# A nanobody against the cold shock-like protein CspD

The surface this nanobody covers on CspD, a cold shock-like protein from Alcanivoracaceae, is mostly β-sheet. Aromatic side chains lie exposed across the strands, and the surrounding loops carry lysines and aspartates.

Target sequence: MATGTVKWFNNAKGYGFVRPDEGGDDLFVHYSYIQEKGYKTLYTGQSVEYELLEASKGYHAVNLKPGAVPTTRRHRTGRRREREKSALST

Starting nanobody: EVQLVESGGGLVQPGGSLTLSCAASGSISGEHVSAWYRQAPGKKRELVAGIFSDGDPEYADSVKGRFTISRDNAKNSVYLQMNSLRAEDTAVYYCAVHPIRDPLNDHWGQGTLVTVSS

A model of the two together, with the target as the first chain:
């Protein structure tokens, strides 16, 4: 398993990018890669664990496990998922 | 198999502008992200900008306000307008496409060099 930080994630489109902690290329993330129940989303600056998959055309962060969110209130609404807008409304 | 070809790179002075083009050999059906990456010597390849199939763009913080990504579906092409260029923008720029329905089947171009030097 590798670790990285979410560069950004577009919740409406279901895609984003991760920067590997150990260096390497920025990695594409599809919402289906996220190993979390319920609504699948990521937040800018959120830590993630993932498997690096070397495909013939590029590298992907698959089997992605969300980690700690950025320093914002974690709210029980959304069951351990921070609302998309709460990080933006501060 | 879709082939991507970048063009428009070259030598430019600081503060100058360039337009990069990425032509696909055919249409890409379904939802996808077209993206520009860049890789400077000795550095990792980083995302610069992405554009969803409906035209909705996203940018890296380092280029917001200076770069604009756009798409011409009739020409199967994606563009990167680069304004107010700086020395730190010097890199090989790569075009890529990430299909949403088959995300592991991405496509990559060979890259085009942009050099910003006074």
């Amino acid at each position: 398993m590798a670790t990285g930080t979410v560069k950004w994630f577009n919740n409406a489109k279901g895609y984003g990018f991760v920067r590997p902690d150990e260096g390497g290329d920025d990695l594409f993330v599809h919402y289906s890669y996220i190993q979390e129940k319920g609504y699948k989303t990521l937040y800018t600056g959120q830590s993630v664990e993932y498997e690096l998959l070397e495909a013939s055309k590029g590298y992907h962060a698959v089997n992605l496990k969300p980690g700690a969110v950025p320093t914002t209130r974690r709210h029980r609404t959304g069951r351990r998922r921070e609302r998309e807008k709460s990080a933006l409304s501060t | 198999e879709v082939q991507l070809v970048e063009s428009g790179g070259g030598l430019v002075q600081p503060g100058g502008s360039l337009t990069l083009s990425c032509a696909a050999s055919g249409s890409i059906s379904g939802e996808h992200v077209s993206a520009w990456y860049r890789q400077a010597p000795g550095k990792k390849r980083e995302l610069v900008a992405g554009i969803f199939s409906d035209g909705d763009p996203e940018y890296a913080d380092s280029v917001k306000g200076r770069f604009t990504i756009s798409r011409d579906n009739a020409k199967n092409s994606v563009y990167l307008q680069m304004n107010s260029l700086r020395a730190e923008d010097t890199a090989v720029y790569y075009c890529a496409v990430h299909p949403i329905r088959d995300p592991l089947n991405d496509h990559w171009g060979q890259g085009t060099l942009v050099t910003v030097s006074s």

Residues are numbered sequentially along each chain, without an antibody numbering scheme. All structures and outcomes here are computed predictions about the interface, not measurements. Each mutant makes one change to the nanobody and is compared with the working design, the best one so far.

## Around the CDR3 and CDR2 loops

Q: What does Ile100Leu, in CDR3, do to the starting design?

A: It is expected to hurt. Ile100 rests against the target's His30 and hydrogen-bonds to it through the backbone. Leucine only moves a branch point, yet the mutant cannot be placed reliably on the target, so no new contacts explain the result.

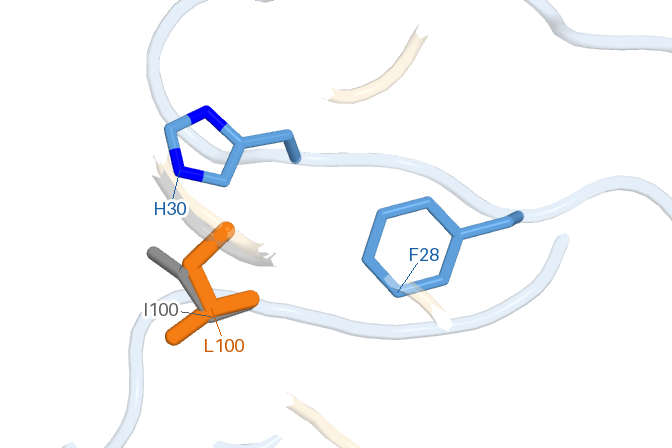
Ile100Leu laid onto the earlier design's pose, with the old side chain gray, the new one orange, and target Phe28 and His30 blue. Here and below, any dashes link polar atoms that lie close in one sampled model; the discussion ignores those that don't recur across predictions.

Q: How does Leu104Tyr fare, further along CDR3?

A: This mutant is a poorer predicted binder. Leu104 sits against the target's Leu53 and His60, whereas tyrosine leaves the binding position uncertain. Its rigid, polar-tipped ring may fit that patch less well.

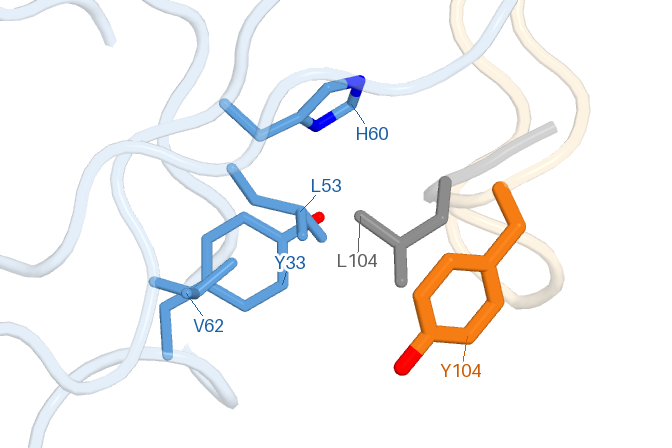
Leu104Tyr overlaid on the earlier pose, with target Tyr33, Leu53, His60 and Val62.

Q: What if Asp56Gly removes a side chain from CDR2?

A: The change is expected to hurt. Asp56 lies against the target's Lys13, and with glycine no dependable complex emerges. Lost contact or a floppier loop could be responsible.

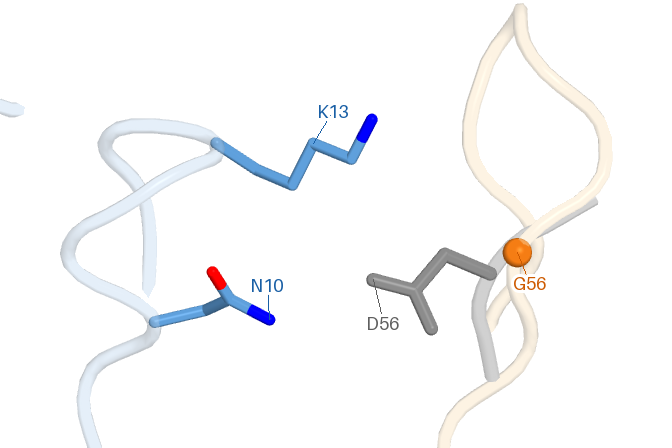
Asp56Gly near target Asn10 and Lys13.

Q: Back in CDR3, what comes of Pro103Arg?

A: A poorer predicted binder results. Pro103 touches the target's His30 and Tyr33, and its backbone hydrogen-bonds to target His60. The arginine mutant has no clear placement, perhaps because proline's compact ring helps shape the loop.

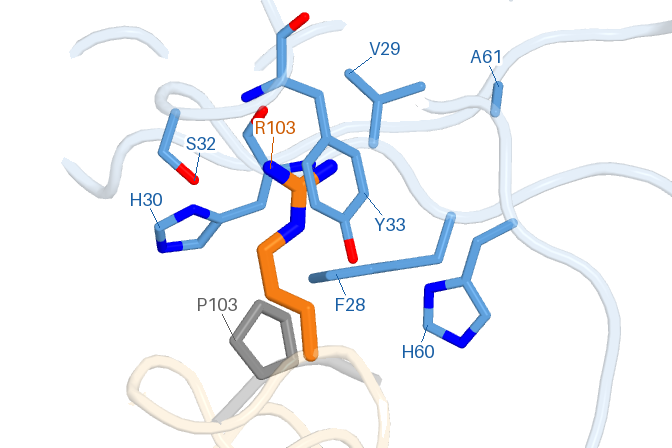
Pro103Arg overlaid on the earlier pose, with target residues including His30, Tyr33 and His60.

Q: How does Glu58Asp, a shorter acid in CDR2, compare?

A: Shortening is expected to hurt. Glu58 lies along the target's Trp8 and hydrogen-bonds to its Asn10, while aspartate gives no trustworthy arrangement. Since the charge is unchanged, reach probably matters.

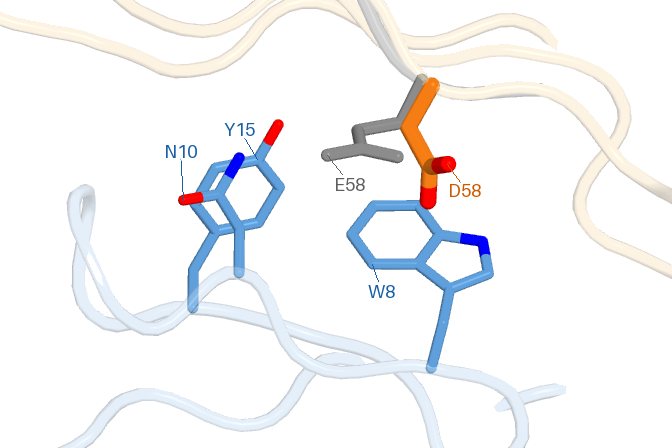
Glu58Asp overlaid on the earlier pose, with target Trp8, Asn10 and Tyr15.

Q: What happens when Phe52Lys trades a CDR2 ring for a positive charge?

A: Predicted binding is about the same, and the working design keeps phenylalanine. Phe52 leans on the target's Lys13 and Tyr15, whereas lysine only grazes Lys13. The binder's Glu46 also loses its salt bridge to target Arg19. The contacts do not explain why these losses cost so little.

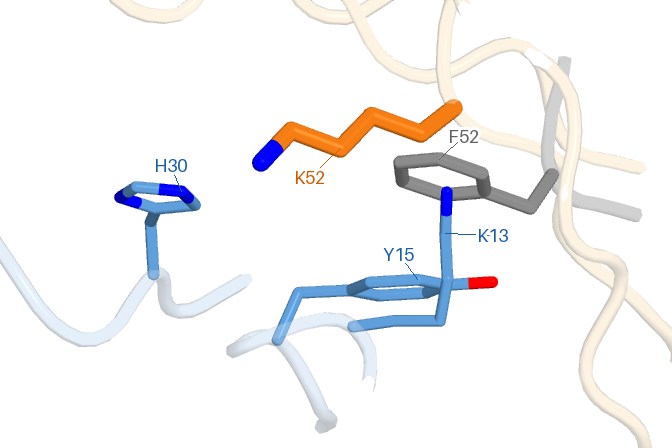
Phe52Lys near target Lys13, Tyr15 and His30.

Q: What about Asn105Ser in CDR3?

A: It makes a poorer predicted binder. Asn105 only brushes the target's Lys57, yet serine leaves the complex uncertain. So slight a contact explains little, and an effect on loop shape is one possibility.

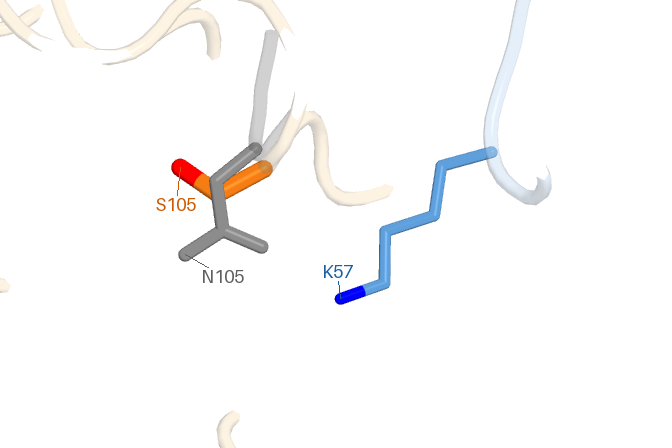
Asn105Ser overlaid on the earlier pose, with target Lys57.

Q: Next door, what does Asp106Gln do?

A: Glutamine is expected to hurt. Asp106 contacts the target's Lys57 and His60, hydrogen-bonding to the histidine, and the mutant cannot be positioned with confidence. A short acid may suit these neighbours better than a longer, neutral amide.

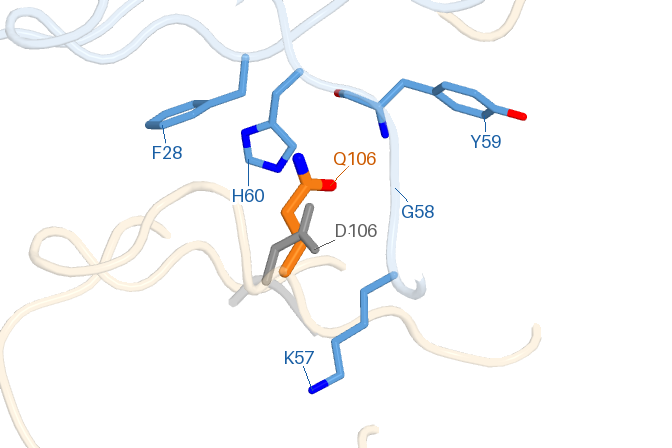
Asp106Gln overlaid on the earlier pose, with target residues including Lys57, Gly58 and His60.

Q: How does CDR3 respond to the aromatic ring of Pro103Tyr?

A: The mutant is a poorer predicted binder. Proline's fit against the target's His30 and Tyr33 gives way to an unsettled model. As with arginine, added bulk or a less constrained backbone may be the cause.

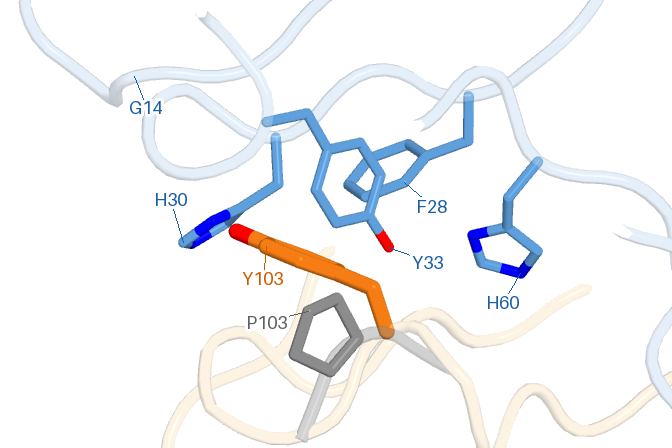
Pro103Tyr overlaid on the earlier pose, with target residues including His30, Tyr33 and His60.

Q: And Leu104His, in the same loop?

A: This change is expected to hurt. No reliable arrangement replaces leucine's contacts with the target's Leu53 and His60. Taken with the tyrosine result, this suggests a preference for an aliphatic side chain over a polar ring.

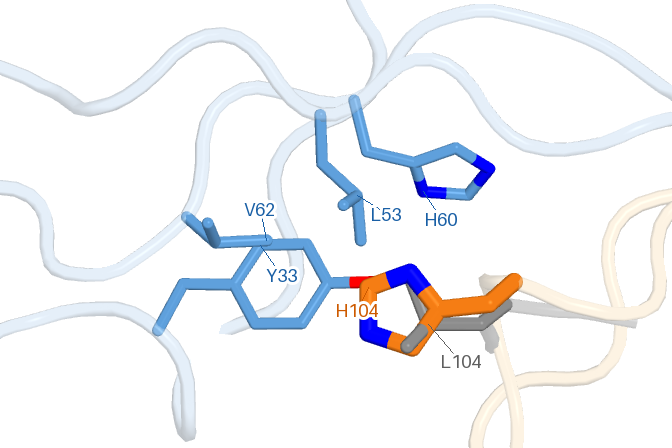
Leu104His overlaid on the earlier pose, with target Tyr33, Leu53, His60 and Val62.

Q: What follows from Asp106Thr, also in CDR3?

A: Threonine gives a poorer predicted binder. The complex is too uncertain to show a substitute for aspartate's hydrogen bond to target His60. Threonine is short but neutral and branched, so small size alone seems insufficient.

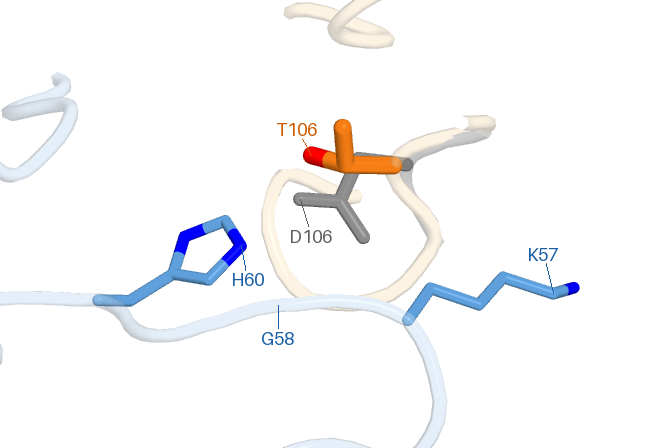
Asp106Thr overlaid on the earlier pose, with target Lys57, Gly58 and His60.

Q: Returning to CDR2, how does Asp56Gln fare?

A: It is expected to make little difference, so the starting sequence remains the working design. Glutamine lies against the target's Lys13 as aspartate does. Set beside the glycine mutant, this suggests that having a side chain matters more here than its charge.

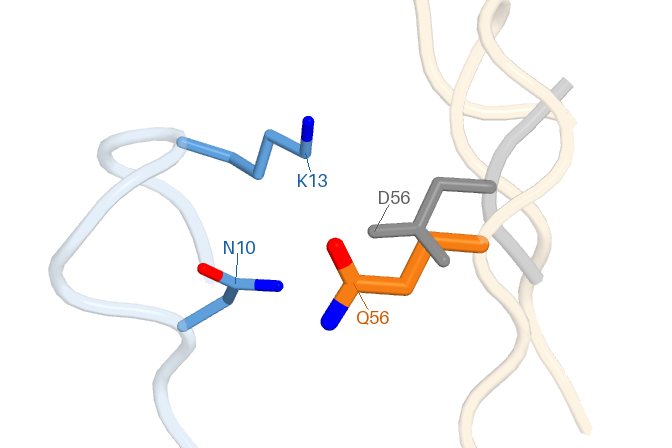
Asp56Gln near target Asn10 and Lys13.

## CDR3 over the aromatic strands

Q: What does His98Tyr do, near the start of CDR3?

A: It gives a better predicted binder and becomes the working design. His98 touches only the target's Phe28, while tyrosine also reaches its Phe17 and His60. The larger ring plausibly covers this aromatic patch more fully.

Elsewhere, the binder's Arg45 gains a hydrogen bond to the backbone of target Lys57, and its Asp106 gains hydrogen bonding to target Ser56. Binder Tyr37 loses contact with target Phe17, and binder Glu46 loses its salt bridge to target Arg19.

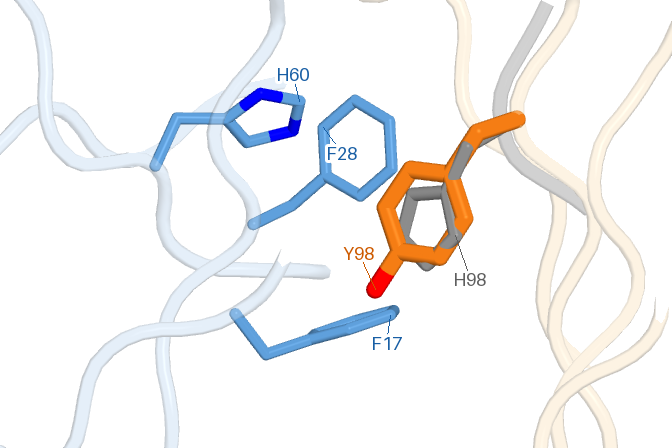
His98Tyr near target Phe17, Phe28 and His60.

Q: From there, what is the effect of Tyr98Asp?

A: It is expected to hurt badly. Tyrosine spans the target's Phe17, Phe28 and His60, whereas aspartate yields no convincing complex. A small charged group is probably ill suited to burial among those rings.

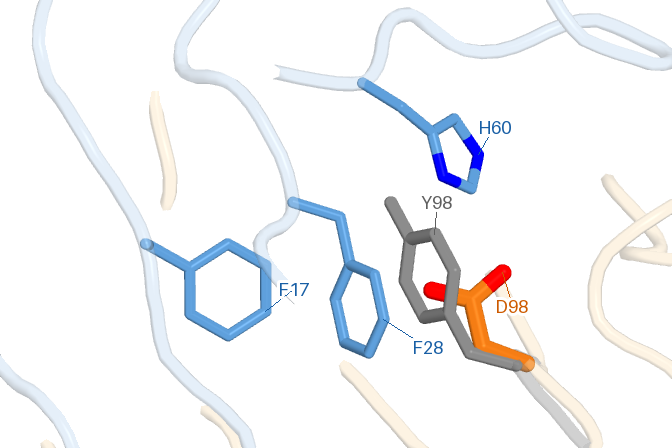
Tyr98Asp overlaid on the earlier pose, with target Phe17, Phe28 and His60.

Q: With Tyr98 in the binder, how does Ile100Leu fare?

A: The mutant is a far better predicted binder and is carried forward. In the Tyr98 design, Ile100 keeps only its backbone hydrogen bond to the target's His30. Leucine retains that bond and also nestles against the histidine. The same change is unfavourable in the starting design, so Tyr98 may seat the loop in a way that suits leucine's shape.

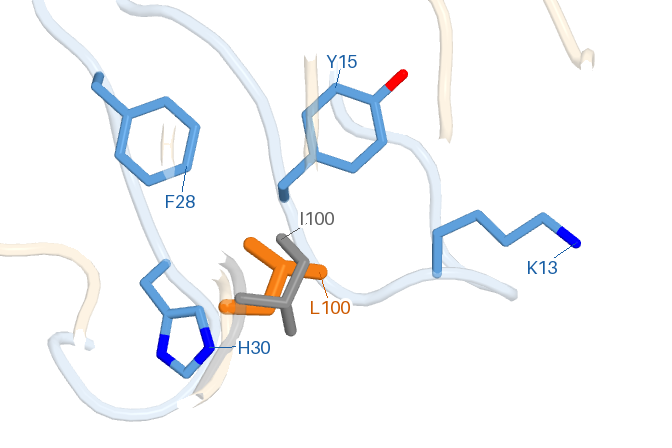
Ile100Leu near target Lys13, Tyr15, Phe28 and His30.

Q: What if Tyr98Leu puts another leucine in CDR3?

A: The result is a far poorer predicted binder, and Tyr98 stays. Its contacts with the target's Phe17, Phe28 and His60 give way to an uncertain placement. Hydrophobicity alone appears insufficient, and a broad, flat ring probably matters.

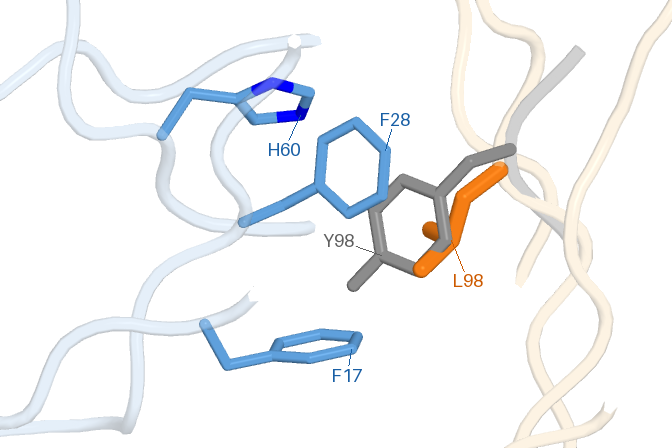
Tyr98Leu overlaid on the earlier pose, with target Phe17, Phe28 and His60.

## CDR1 and the base of CDR3

Q: What does Glu31Pro do in CDR1?

A: It is expected to help, and it joins the working design. Neither residue makes steady contact with the target, so the effect is presumably indirect, perhaps through a stiffer loop.

The binder gains a backbone hydrogen bond from Leu47 to target Lys7 and a salt bridge from Asp56 to target Lys13. It loses the hydrogen bonds from Leu100 to target His30 and from Asp106 to target His60, along with Pro103's contact with target Tyr33. This mixed exchange does not clearly explain the gain.

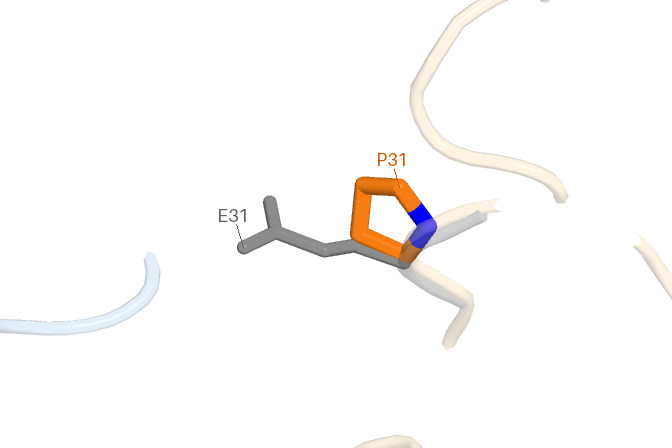
Glu31Pro, with no target residue close enough to be drawn.

Q: How does Asp106Tyr fare at the base of CDR3?

A: It is expected to hurt greatly, so Asp106 stays. Aspartate now hydrogen-bonds to the backbone of the target's Ser56 and Gly58. Tyrosine keeps the Gly58 bond and lies against target Lys57 and His60, but gives up Ser56.

The binder's Val33 gains contact with target Phe28, while its Leu104 and Trp108 lose target Ala55 and Gly58, respectively. The bulky ring may disturb the close fit between CDR3 and this target loop.

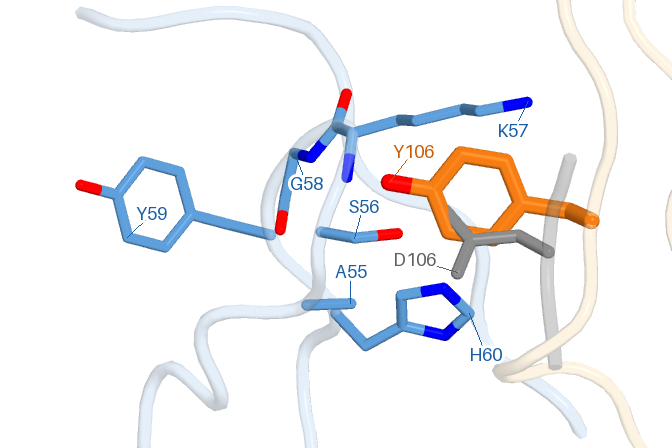
Asp106Tyr near target Ala55, Ser56, Lys57, Gly58, Tyr59 and His60.

## The whole interface

The best design in the series carries Glu31Pro, His98Tyr and Ile100Leu. It is a far better predicted binder than the start, and its interface is modelled with confidence.

Final nanobody: EVQLVESGGGLVQPGGSLTLSCAASGSISGPHVSAWYRQAPGKKRELVAGIFSDGDPEYADSVKGRFTISRDNAKNSVYLQMNSLRAEDTAVYYCAVYPLRDPLNDHWGQGTLVTVSS

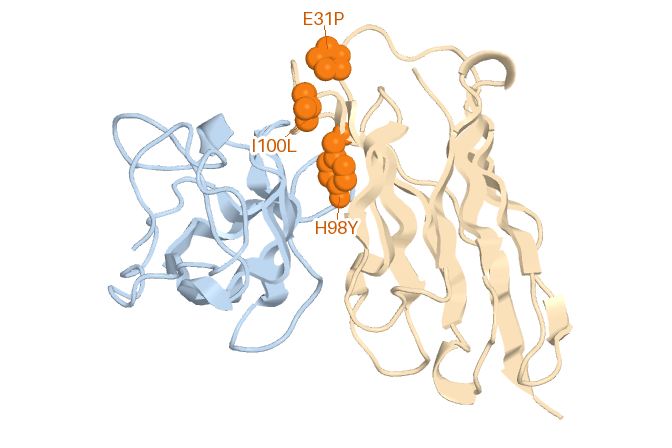
The final complex, with the target pale blue, the binder pale orange, and the side chains that differ from the start as orange spheres.

What, then, does this target want from a binder? Over its exposed rings, the predictions favour a large aromatic side chain at binder position 98. With tyrosine there, they favour leucine at 100, against target His30. They also prefer proline at 103, aliphatic leucine at 104, asparagine at 105 and a short acid at 106, facing the target's Ser56 to Gly58 loop.

In CDR2, the predictions favour glutamate's reach at 58 and aspartate or glutamine over glycine at 56, while 52 tolerates lysine. In CDR1, they prefer proline at 31. The framework also carries part of the modelled interface, though no mutant tests it: binder Arg45 and Glu46 form salt bridges with target Asp25 and Arg19, and binder Leu47 rests on target Trp8 and Phe17.

The choices predicted to be worth avoiding are aspartate or leucine at 98, large replacements for Pro103, polar rings at 104, serine at 105, a shorter acid at 58, and glutamine, threonine or tyrosine in place of Asp106.